# Minibinder mutations against Blastopirellula marina HPr

The target is HPr from Blastopirellula marina, a phosphocarrier protein of the bacterial phosphotransferase system.

Target sequence: MGGGRRRTYRRIDSAPRRLNRNLSVGEMTHQHATRRIVIKNQQGLHARPADAFVKLANQFQANVEIERDTLRVSGKSILDLLTLVAEQGVQLTIIADGPDAEAAADALAALVDTFVEEDEQPDTQPD

Starting 65-residue binder: SEEEILKKIELIMKYVDDLEEYLLERSKDNDDDDDDEILKKVETYEEELKKRYKKLKKILKNENN

The two are predicted to dock like this:
Amino acid sequence: MGGGRRRTYRRIDSAPRRLNRNLSVGEMTHQHATRRIVIKNQQGLHARPADAFVKLANQFQANVEIERDTLRVSGKSILDLLTLVAEQGVQLTIIADGPDAEAAADALAALVDTFVEEDEQPDTQPD
Amino acid sequence: SEEEILKKIELIMKYVDDLEEYLLERSKDNDDDDDDEILKKVETYEEELKKRYKKLKKILKNENN
Repeated sequence: MGGGRRRTYRRIDSAPRRLNRNLSVGEMTHQHATRRIVIKNQQGLHARPADAFVKLANQFQANVEIERDTLRVSGKSILDLLTLVAEQGVQLTIIADGPDAEAAADALAALVDTFVEEDEQPDTQPD
Repeated sequence: SEEEILKKIELIMKYVDDLEEYLLERSKDNDDDDDDEILKKVETYEEELKKRYKKLKKILKNENN
């Protein structure tokens, strides 16, 4: 998250809080983003897609959580994600908070849209 | 209801079992410390789920007496 601290409602960097320095990753770039997604693949958010999600989420500095109804878990923990039991059709909310939260939420939502439908690919060998 | 909770636990156990199989298969040719740590957490969580499942089934069976 933005490194630096302190301060009353939060900050970074130099003595003046909120400063308009546009110092990049500090307070000026802190973001909060949410994105609603729907699980479209027939087997749901099982181990393989969950692993891909966690690996992508870990590339971002933002804290990432996933919410289903009233349950909210870490989006950077594969076991936590599986406990959501997000079957096909389940709506989830990605909640990102940090210097790259908008990028994280967008990338993760796009990844979910690309999950492959396993029943659409019968287990046949191509000849 | 207890029946709904039991069904949710069964679904969670199915997903967690899938994760365990996935990690074991991936780790056959890898000695990855991250996979070992995750597998240990999965095993602990599965033991806890099985205990809760058995307890809840026992409660439901006793209500039929």

The target site combines helical residues (Ala47, Arg48, Asp51, Lys55, Ile78, Leu79, Leu82, Thr83) with loops at Gln43–His46 and Val85–Glu87. Structures and binding changes are computed by a structure prediction model, not measured.

Each step mutates the template, the best binder so far, and is compared with it. Mutated residues belong to the binder and their contact partners to the target. Mutated positions 8–29 lie in helix 1, and 34–62 in helix 2.

## Step 1: Leu11→Phe, Asp18→Lys, Ile38→Tyr

Leu11 packs against target Val85 and Glu87, Asp18 hydrogen-bonds to the Ala47 backbone, and Ile38 grazes Ile78. These mutations likely make the binder much looser. No reliable complex emerges, possibly because lysine cannot accept the backbone hydrogen bond.

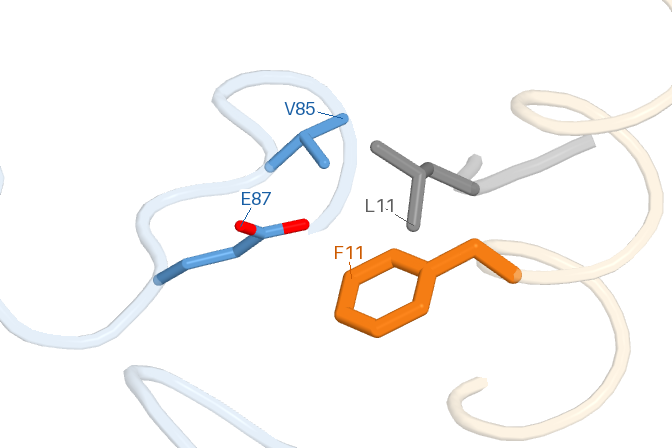
Leu11→Phe near Val85 and Glu87, with the old side chain gray, the new one orange and target residues blue. The close-ups each come from a single predicted structure, whose polar contacts are dashed; the discussion ignores those that don't recur across predictions.

## Step 2: Asp18→Ser, Leu19→Phe, Tyr45→Leu

Asp18 bonds to target Ala47, Leu19 rests on Ala47, Ile78, Leu79 and Leu82, and Tyr45 covers Leu79 and Thr83. The predicted effect on binding is strongly unfavorable. Docking becomes uncertain, perhaps because the shorter side chains at 18 and 45 lose their reach.

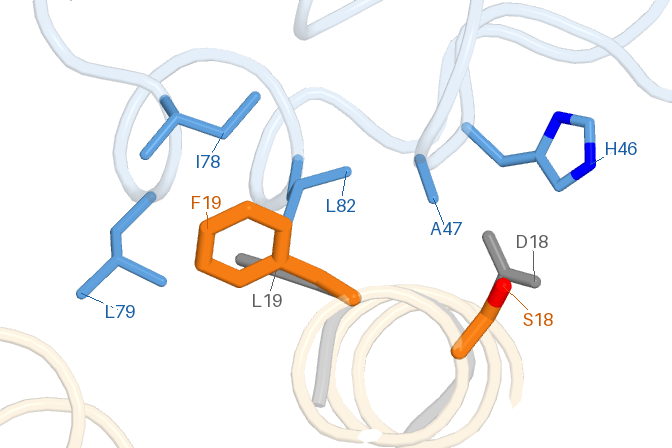
Leu19→Phe and Asp18→Ser near target His46, Ala47, Ile78, Leu79 and Leu82.

## Step 3: Ile12→Pro, Leu19→Phe, Arg26→Gln

Ile12 touches target Val85, Leu19 occupies the hydrophobic patch around Ile78, and Arg26 forms a salt bridge with Asp51. Predicted affinity drops sharply. The model finds no convincing placement. Proline probably disrupts helix 1, and glutamine gives up the charge pair.

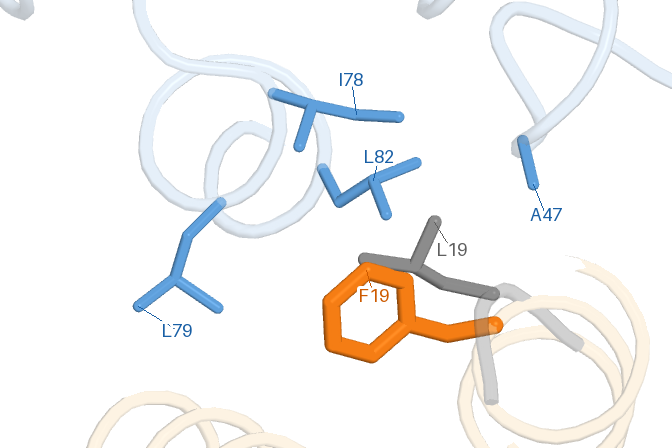
Leu19→Phe beside target Ala47, Ile78, Leu79 and Leu82.

## Step 4: Leu19→Val, Arg26→Lys, Tyr45→Gly

Leu19 and Tyr45 both contact target Leu79, while Arg26 pairs with Asp51. Against the template, the variant ranks far lower for predicted binding. Its position is unresolved, plausibly because valine and glycine strip away hydrophobic surface.

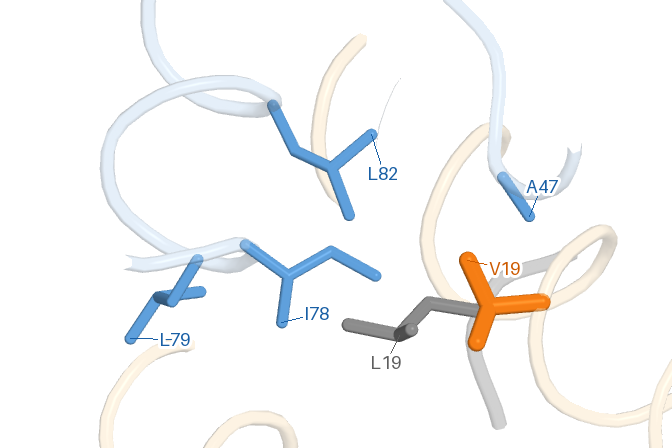
Leu19→Val beside target Ala47, Ile78, Leu79 and Leu82.

## Step 5: Leu11→Lys, Asp18→Glu, Leu19→Phe

Leu11 lies against target Val85 and Glu87, Asp18 bonds to Ala47, and Leu19 sits on the hydrophobic patch. Together the mutations likely make the binder tighter, and this variant becomes the template.

Lys11 keeps the packing and adds a salt bridge to Glu87. Glu18 hydrogen-bonds to His46, and Phe19 trades Leu79 for Asp51. Binder Ile12 and Val16 gain packing, and Tyr45 now hydrogen-bonds to Thr83. Better charge matching and reach may explain the gain. Phe19 is evidently tolerated, so its companion mutations probably account for steps 2 and 3.

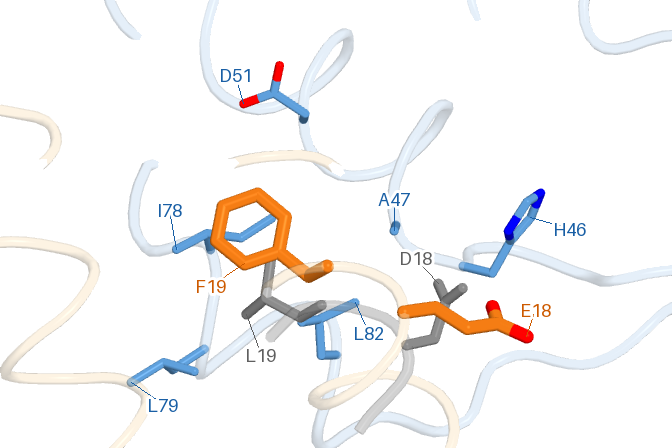
Leu19→Phe and Asp18→Glu among target His46, Ala47, Asp51, Ile78, Leu79 and Leu82.

## Step 6: Ile12→Lys, Tyr15→Phe, Tyr45→His

Ile12 contacts target Thr83 and Val85, and Tyr45 contacts Leu79 and Thr83. Tyr15 hydrogen-bonds to the Gln43 backbone and nestles against target Leu45, His46, Leu82 and Val85. The modelled effect is highly unfavorable. No dependable complex forms, perhaps because Phe15 lacks the hydroxyl and Lys12 puts charge on a nonpolar surface.

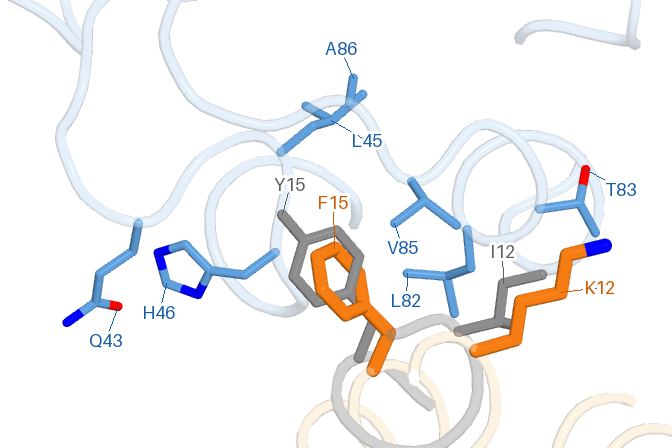
Tyr15→Phe and Ile12→Lys near target Gln43, His46, Leu82 and Val85.

## Step 7: Lys8→Tyr, Phe19→Tyr, Asn62→Glu

Lys8 only brushes target Leu71, Thr83 and Val85. Phe19 packs against Ala47, Asp51, Ile78 and Leu82, and Asn62 has no stable partner. Predicted affinity goes up, and all three mutations carry forward.

Tyr8 settles on Val85 and hydrogen-bonds to the Thr83 backbone. Tyr19 keeps the ring's contacts and adds a hydrogen bond to Asp51, while Glu62 stays clear. Tyrosine seems to suit places where nonpolar surface borders a hydrogen-bond acceptor.

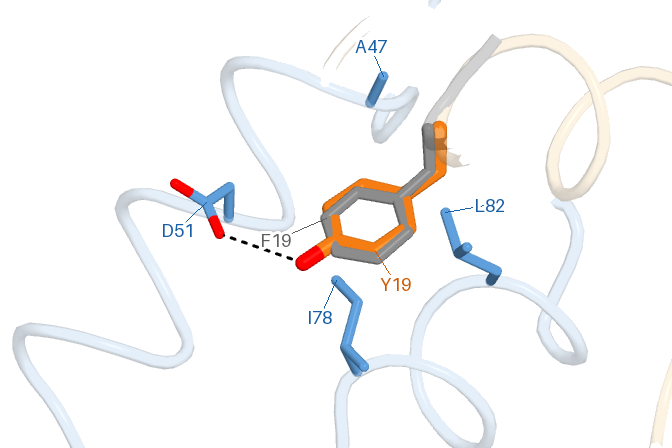
Phe19→Tyr among target Ala47, Asp51, Ile78 and Leu82.

## Step 8: Asp29→Arg, Glu37→Lys, Tyr45→Phe

Asp29 and Glu37 make no lasting contact, while Tyr45 packs against target Leu79 and hydrogen-bonds to Thr83. The variant ranks about level with the template for predicted binding and is not kept. Phe45 packs against both residues, suggesting that the ring matters more than the hydroxyl. The reversed charges find no partners.

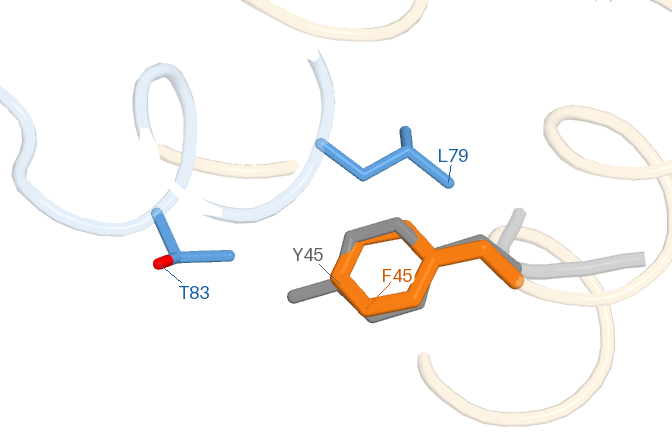
Tyr45→Phe beside target Leu79 and Thr83.

## Step 9: Lys11→Arg, Glu18→Asp, Val42→Met

Lys11 pairs with target Glu87, Glu18 bonds to His46 and packs against it and Ala47, and Val42 skims Leu79. These mutations likely loosen binding considerably.

Arg11 keeps the salt bridge, Asp18 hydrogen-bonds to His46 and Ala47, and Met42 makes only glancing contact. Packing thins at binder positions 11, 16 and 18, and Tyr45 loses its hydrogen bond. This may contribute but hardly explains so large a drop.

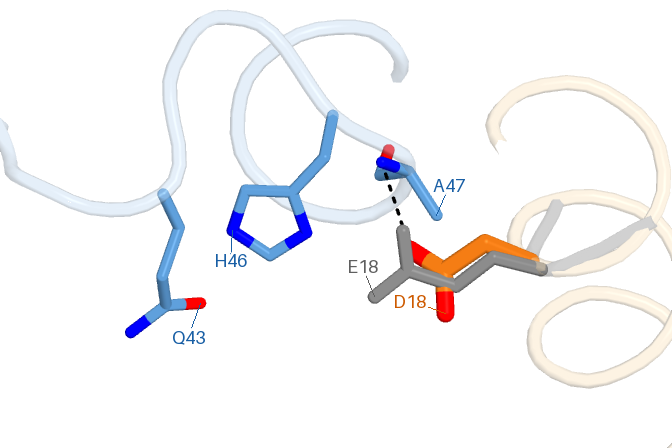
Glu18→Asp near target Gln43, His46 and Ala47.

## Step 10: Ile12→Leu, Tyr22→Met, Leu24→Lys, Tyr45→Phe

Ile12 touches target Thr83 and Val85, and Tyr45 touches Leu79 and Thr83. Tyr22 lies across Ala47, Arg48 and Asp51, hydrogen-bonding to the last, while Leu24 has no regular contact. The predicted effect is favorable, giving a new template.

Leu12 additionally reaches Leu82, Met22 and Phe45 pack against their predecessors' partners, and Lys24 remains free. Binder Val42 closes on Leu79 as Val16 eases off Leu82. The hydrogen bonds from positions 19, 22 and 45 disappear, so a better nonpolar fit probably outweighs them.

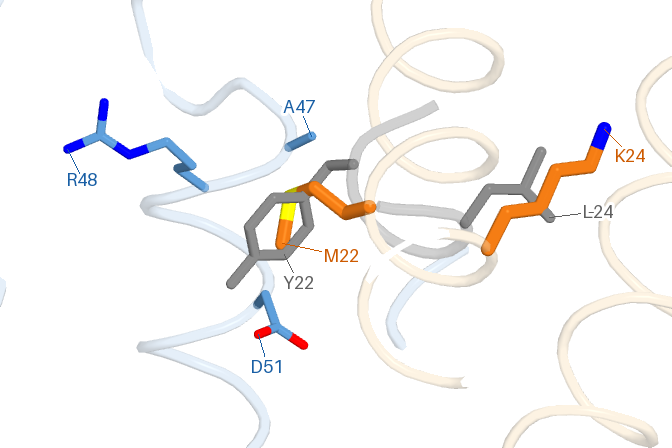
Tyr22→Met and Leu24→Lys, with target Ala47, Arg48 and Asp51.

## Step 11: Lys14→Ala, Ser27→Val, Asp34→Glu

None of the three old residues holds a steady target contact. Predicted affinity rises, and the variant becomes the template. The replacements also stay off the target, so contacts do not explain the gain. Helix stabilization by alanine and glutamate is one possibility.

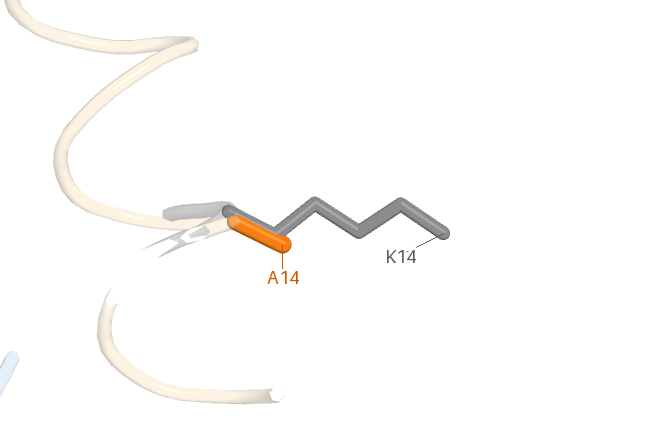
Lys14→Ala, with no target residue close enough to draw.

## Step 12: Lys11→Glu, Leu12→Ile, Tyr19→Lys

Lys11 pairs with target Glu87, Leu12 covers Leu82, Thr83 and Val85, and Tyr19 fills the patch around Ile78. The variant ranks far below the template for predicted binding. It has no trustworthy docked position. Glu11 probably repels Glu87, and Lys19 would bring charge into the hydrophobic patch.

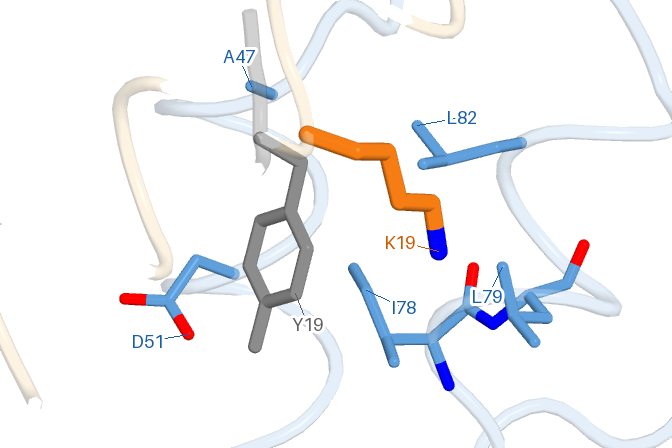
Tyr19→Lys, overlaid on the template's pose, near target Ala47, Asp51, Ile78 and Leu82.

## Step 13: Lys11→Tyr, Val16→Lys, Glu18→Lys

Lys11 pairs with target Glu87, Val16 grazes Leu82, and Glu18 bonds to His46. The mutations likely make the binder far looser. The model cannot place it reliably, plausibly because the salt bridge is removed and the charge facing His46 is reversed.

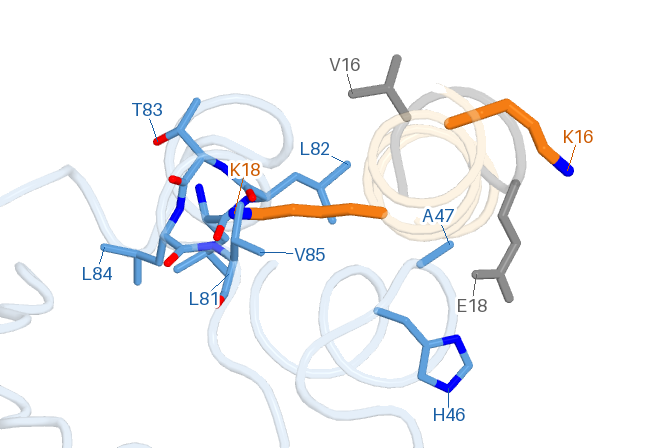
Val16→Lys and Glu18→Lys, overlaid on the template's pose, near target His46, Ala47 and Leu82.

## Step 14: Tyr8→Phe, Arg26→Gln, Phe45→Leu

Tyr8 bonds to the target's Thr83 backbone, Arg26 pairs with Asp51 near the like-charged Lys55, and Phe45 covers Leu79 and Thr83. The computed effect is unfavorable.

Phe8 retains only Val85, Gln26 disengages, and binder Leu45 just brushes Leu79. Binder Tyr19 shifts from Ala47 and Asp51 toward Leu79, and Leu12 loses Thr83. Weakening several peripheral anchors seems to let the center slip.

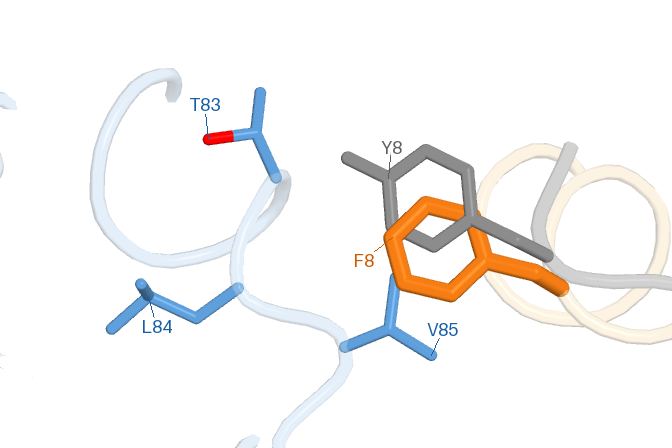
Tyr8→Phe near target Thr83, Leu84 and Val85.

## Step 15: Leu12→Trp, Tyr15→Gly, Glu18→Met, Tyr19→Trp

Leu12, Tyr15 and Tyr19 all pack against target Leu82, and Glu18 bonds to His46. Predicted affinity falls steeply. No credible complex results. Glycine probably leaves a cavity, and the tryptophans may crowd the interface.

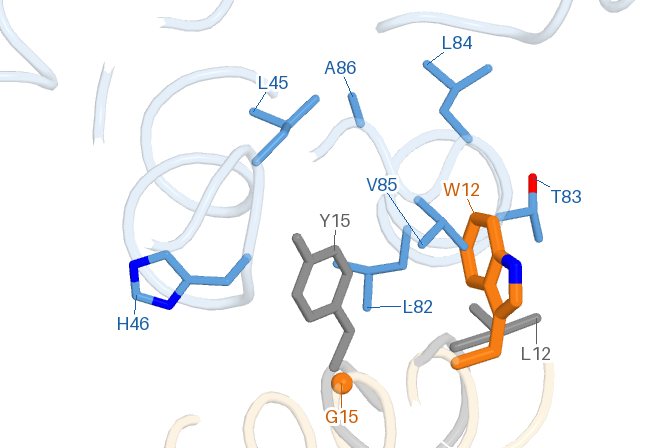
Leu12→Trp and Tyr15→Gly, overlaid on the template's pose, near target Leu45, His46, Leu82 and Val85.

## Step 16: Lys11→Arg, Val42→Ser, Phe45→Leu

Lys11 contacts target Val85 and Glu87, while Val42 and Phe45 share Leu79. The variant ranks much lower than the template for predicted binding.

Arg11 and Ser42 keep their predecessors' contacts, but binder Leu45 loses its hold and Tyr19 leaves Leu82. A weaker grip by helix 2 is a plausible cause, although Arg11, also present in step 9, may contribute.

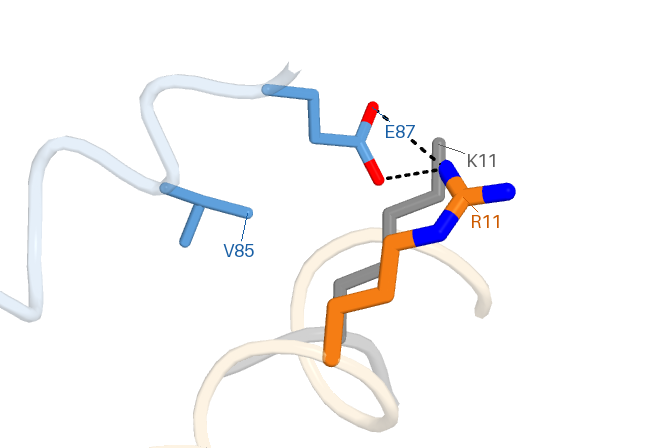
Lys11→Arg beside target Val85 and Glu87.

## Step 17: Tyr8→Phe, Tyr15→Lys, Glu18→Lys, Tyr19→Phe

Tyr8, Tyr15 and Glu18 hydrogen-bond to target Thr83, Gln43 and His46 respectively, and Tyr19 rests on the hydrophobic patch. The mutations likely make the binder much looser. Its placement is uncertain. Phe8 and Phe19 have each appeared in docked variants, which makes the lysines the stronger suspects.

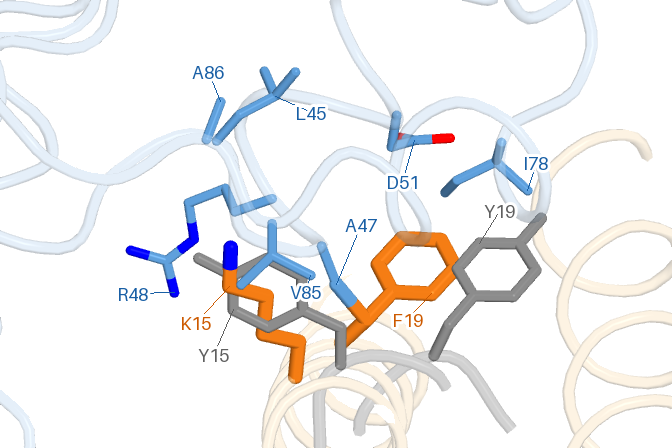
Tyr15→Lys and Tyr19→Phe near target Leu45, Ala47, Asp51, Ile78 and Val85.

## Step 18: Tyr19→Lys, Arg26→Trp, Phe45→Ile

Tyr19 covers the patch around target Ile78, Arg26 pairs with Asp51, and Phe45 lies on Leu79 and Thr83. The predicted effect is strongly unfavorable. The model settles on no clear complex, probably because two packing rings and a salt bridge go at once.

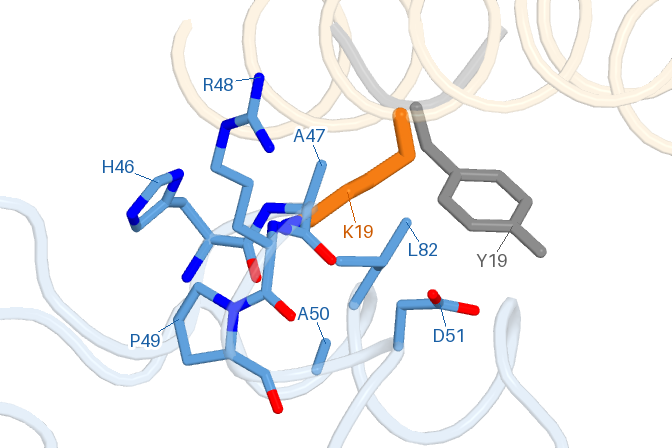
Tyr19→Lys, overlaid on the template's pose, near target Ala47, Arg48, Asp51 and Leu82.

## The resulting design

The best design is the step 11 variant, which combines steps 5, 7, 10 and 11. Its interface is confidently modelled, and its predicted binding is far better than the starting binder's.

Final sequence: SEEEILKYIEKLMAYVDEYEEMLKERVKDNDDDEDDEILKKVETFEEELKKRYKKLKKILKEENN

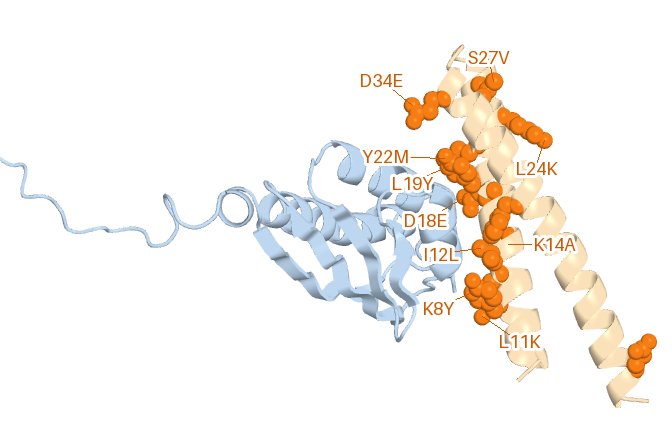
The final complex, with the target pale blue, the binder pale orange and side chains that differ from the start as orange spheres.

## What the target wants

Every step changes several residues, so individual preferences are inferences. The predictions favor a nonpolar center on binder helix 1: leucine or isoleucine at 12, tyrosine at 15, and tyrosine or phenylalanine at 19, covering the target around Ile78, Leu82 and Val85. Methionine or tyrosine at 22 extends this over Ala47 and Arg48. On helix 2, valine at 42 and phenylalanine or tyrosine at 45 cover target Leu79.

Around that center, they favor binder Tyr8 at the target's Thr83 backbone, Lys11 opposite Glu87, Glu18 at His46 and Arg26 at Asp51.

They disfavor variants that replace binder Tyr15 or Arg26, lose the six-membered ring at 45, put lysine at 12, 16, 18 or 19, or introduce proline or glycine into the contacting helices. Even arginine for Lys11 appears only in variants with much weaker predicted binding.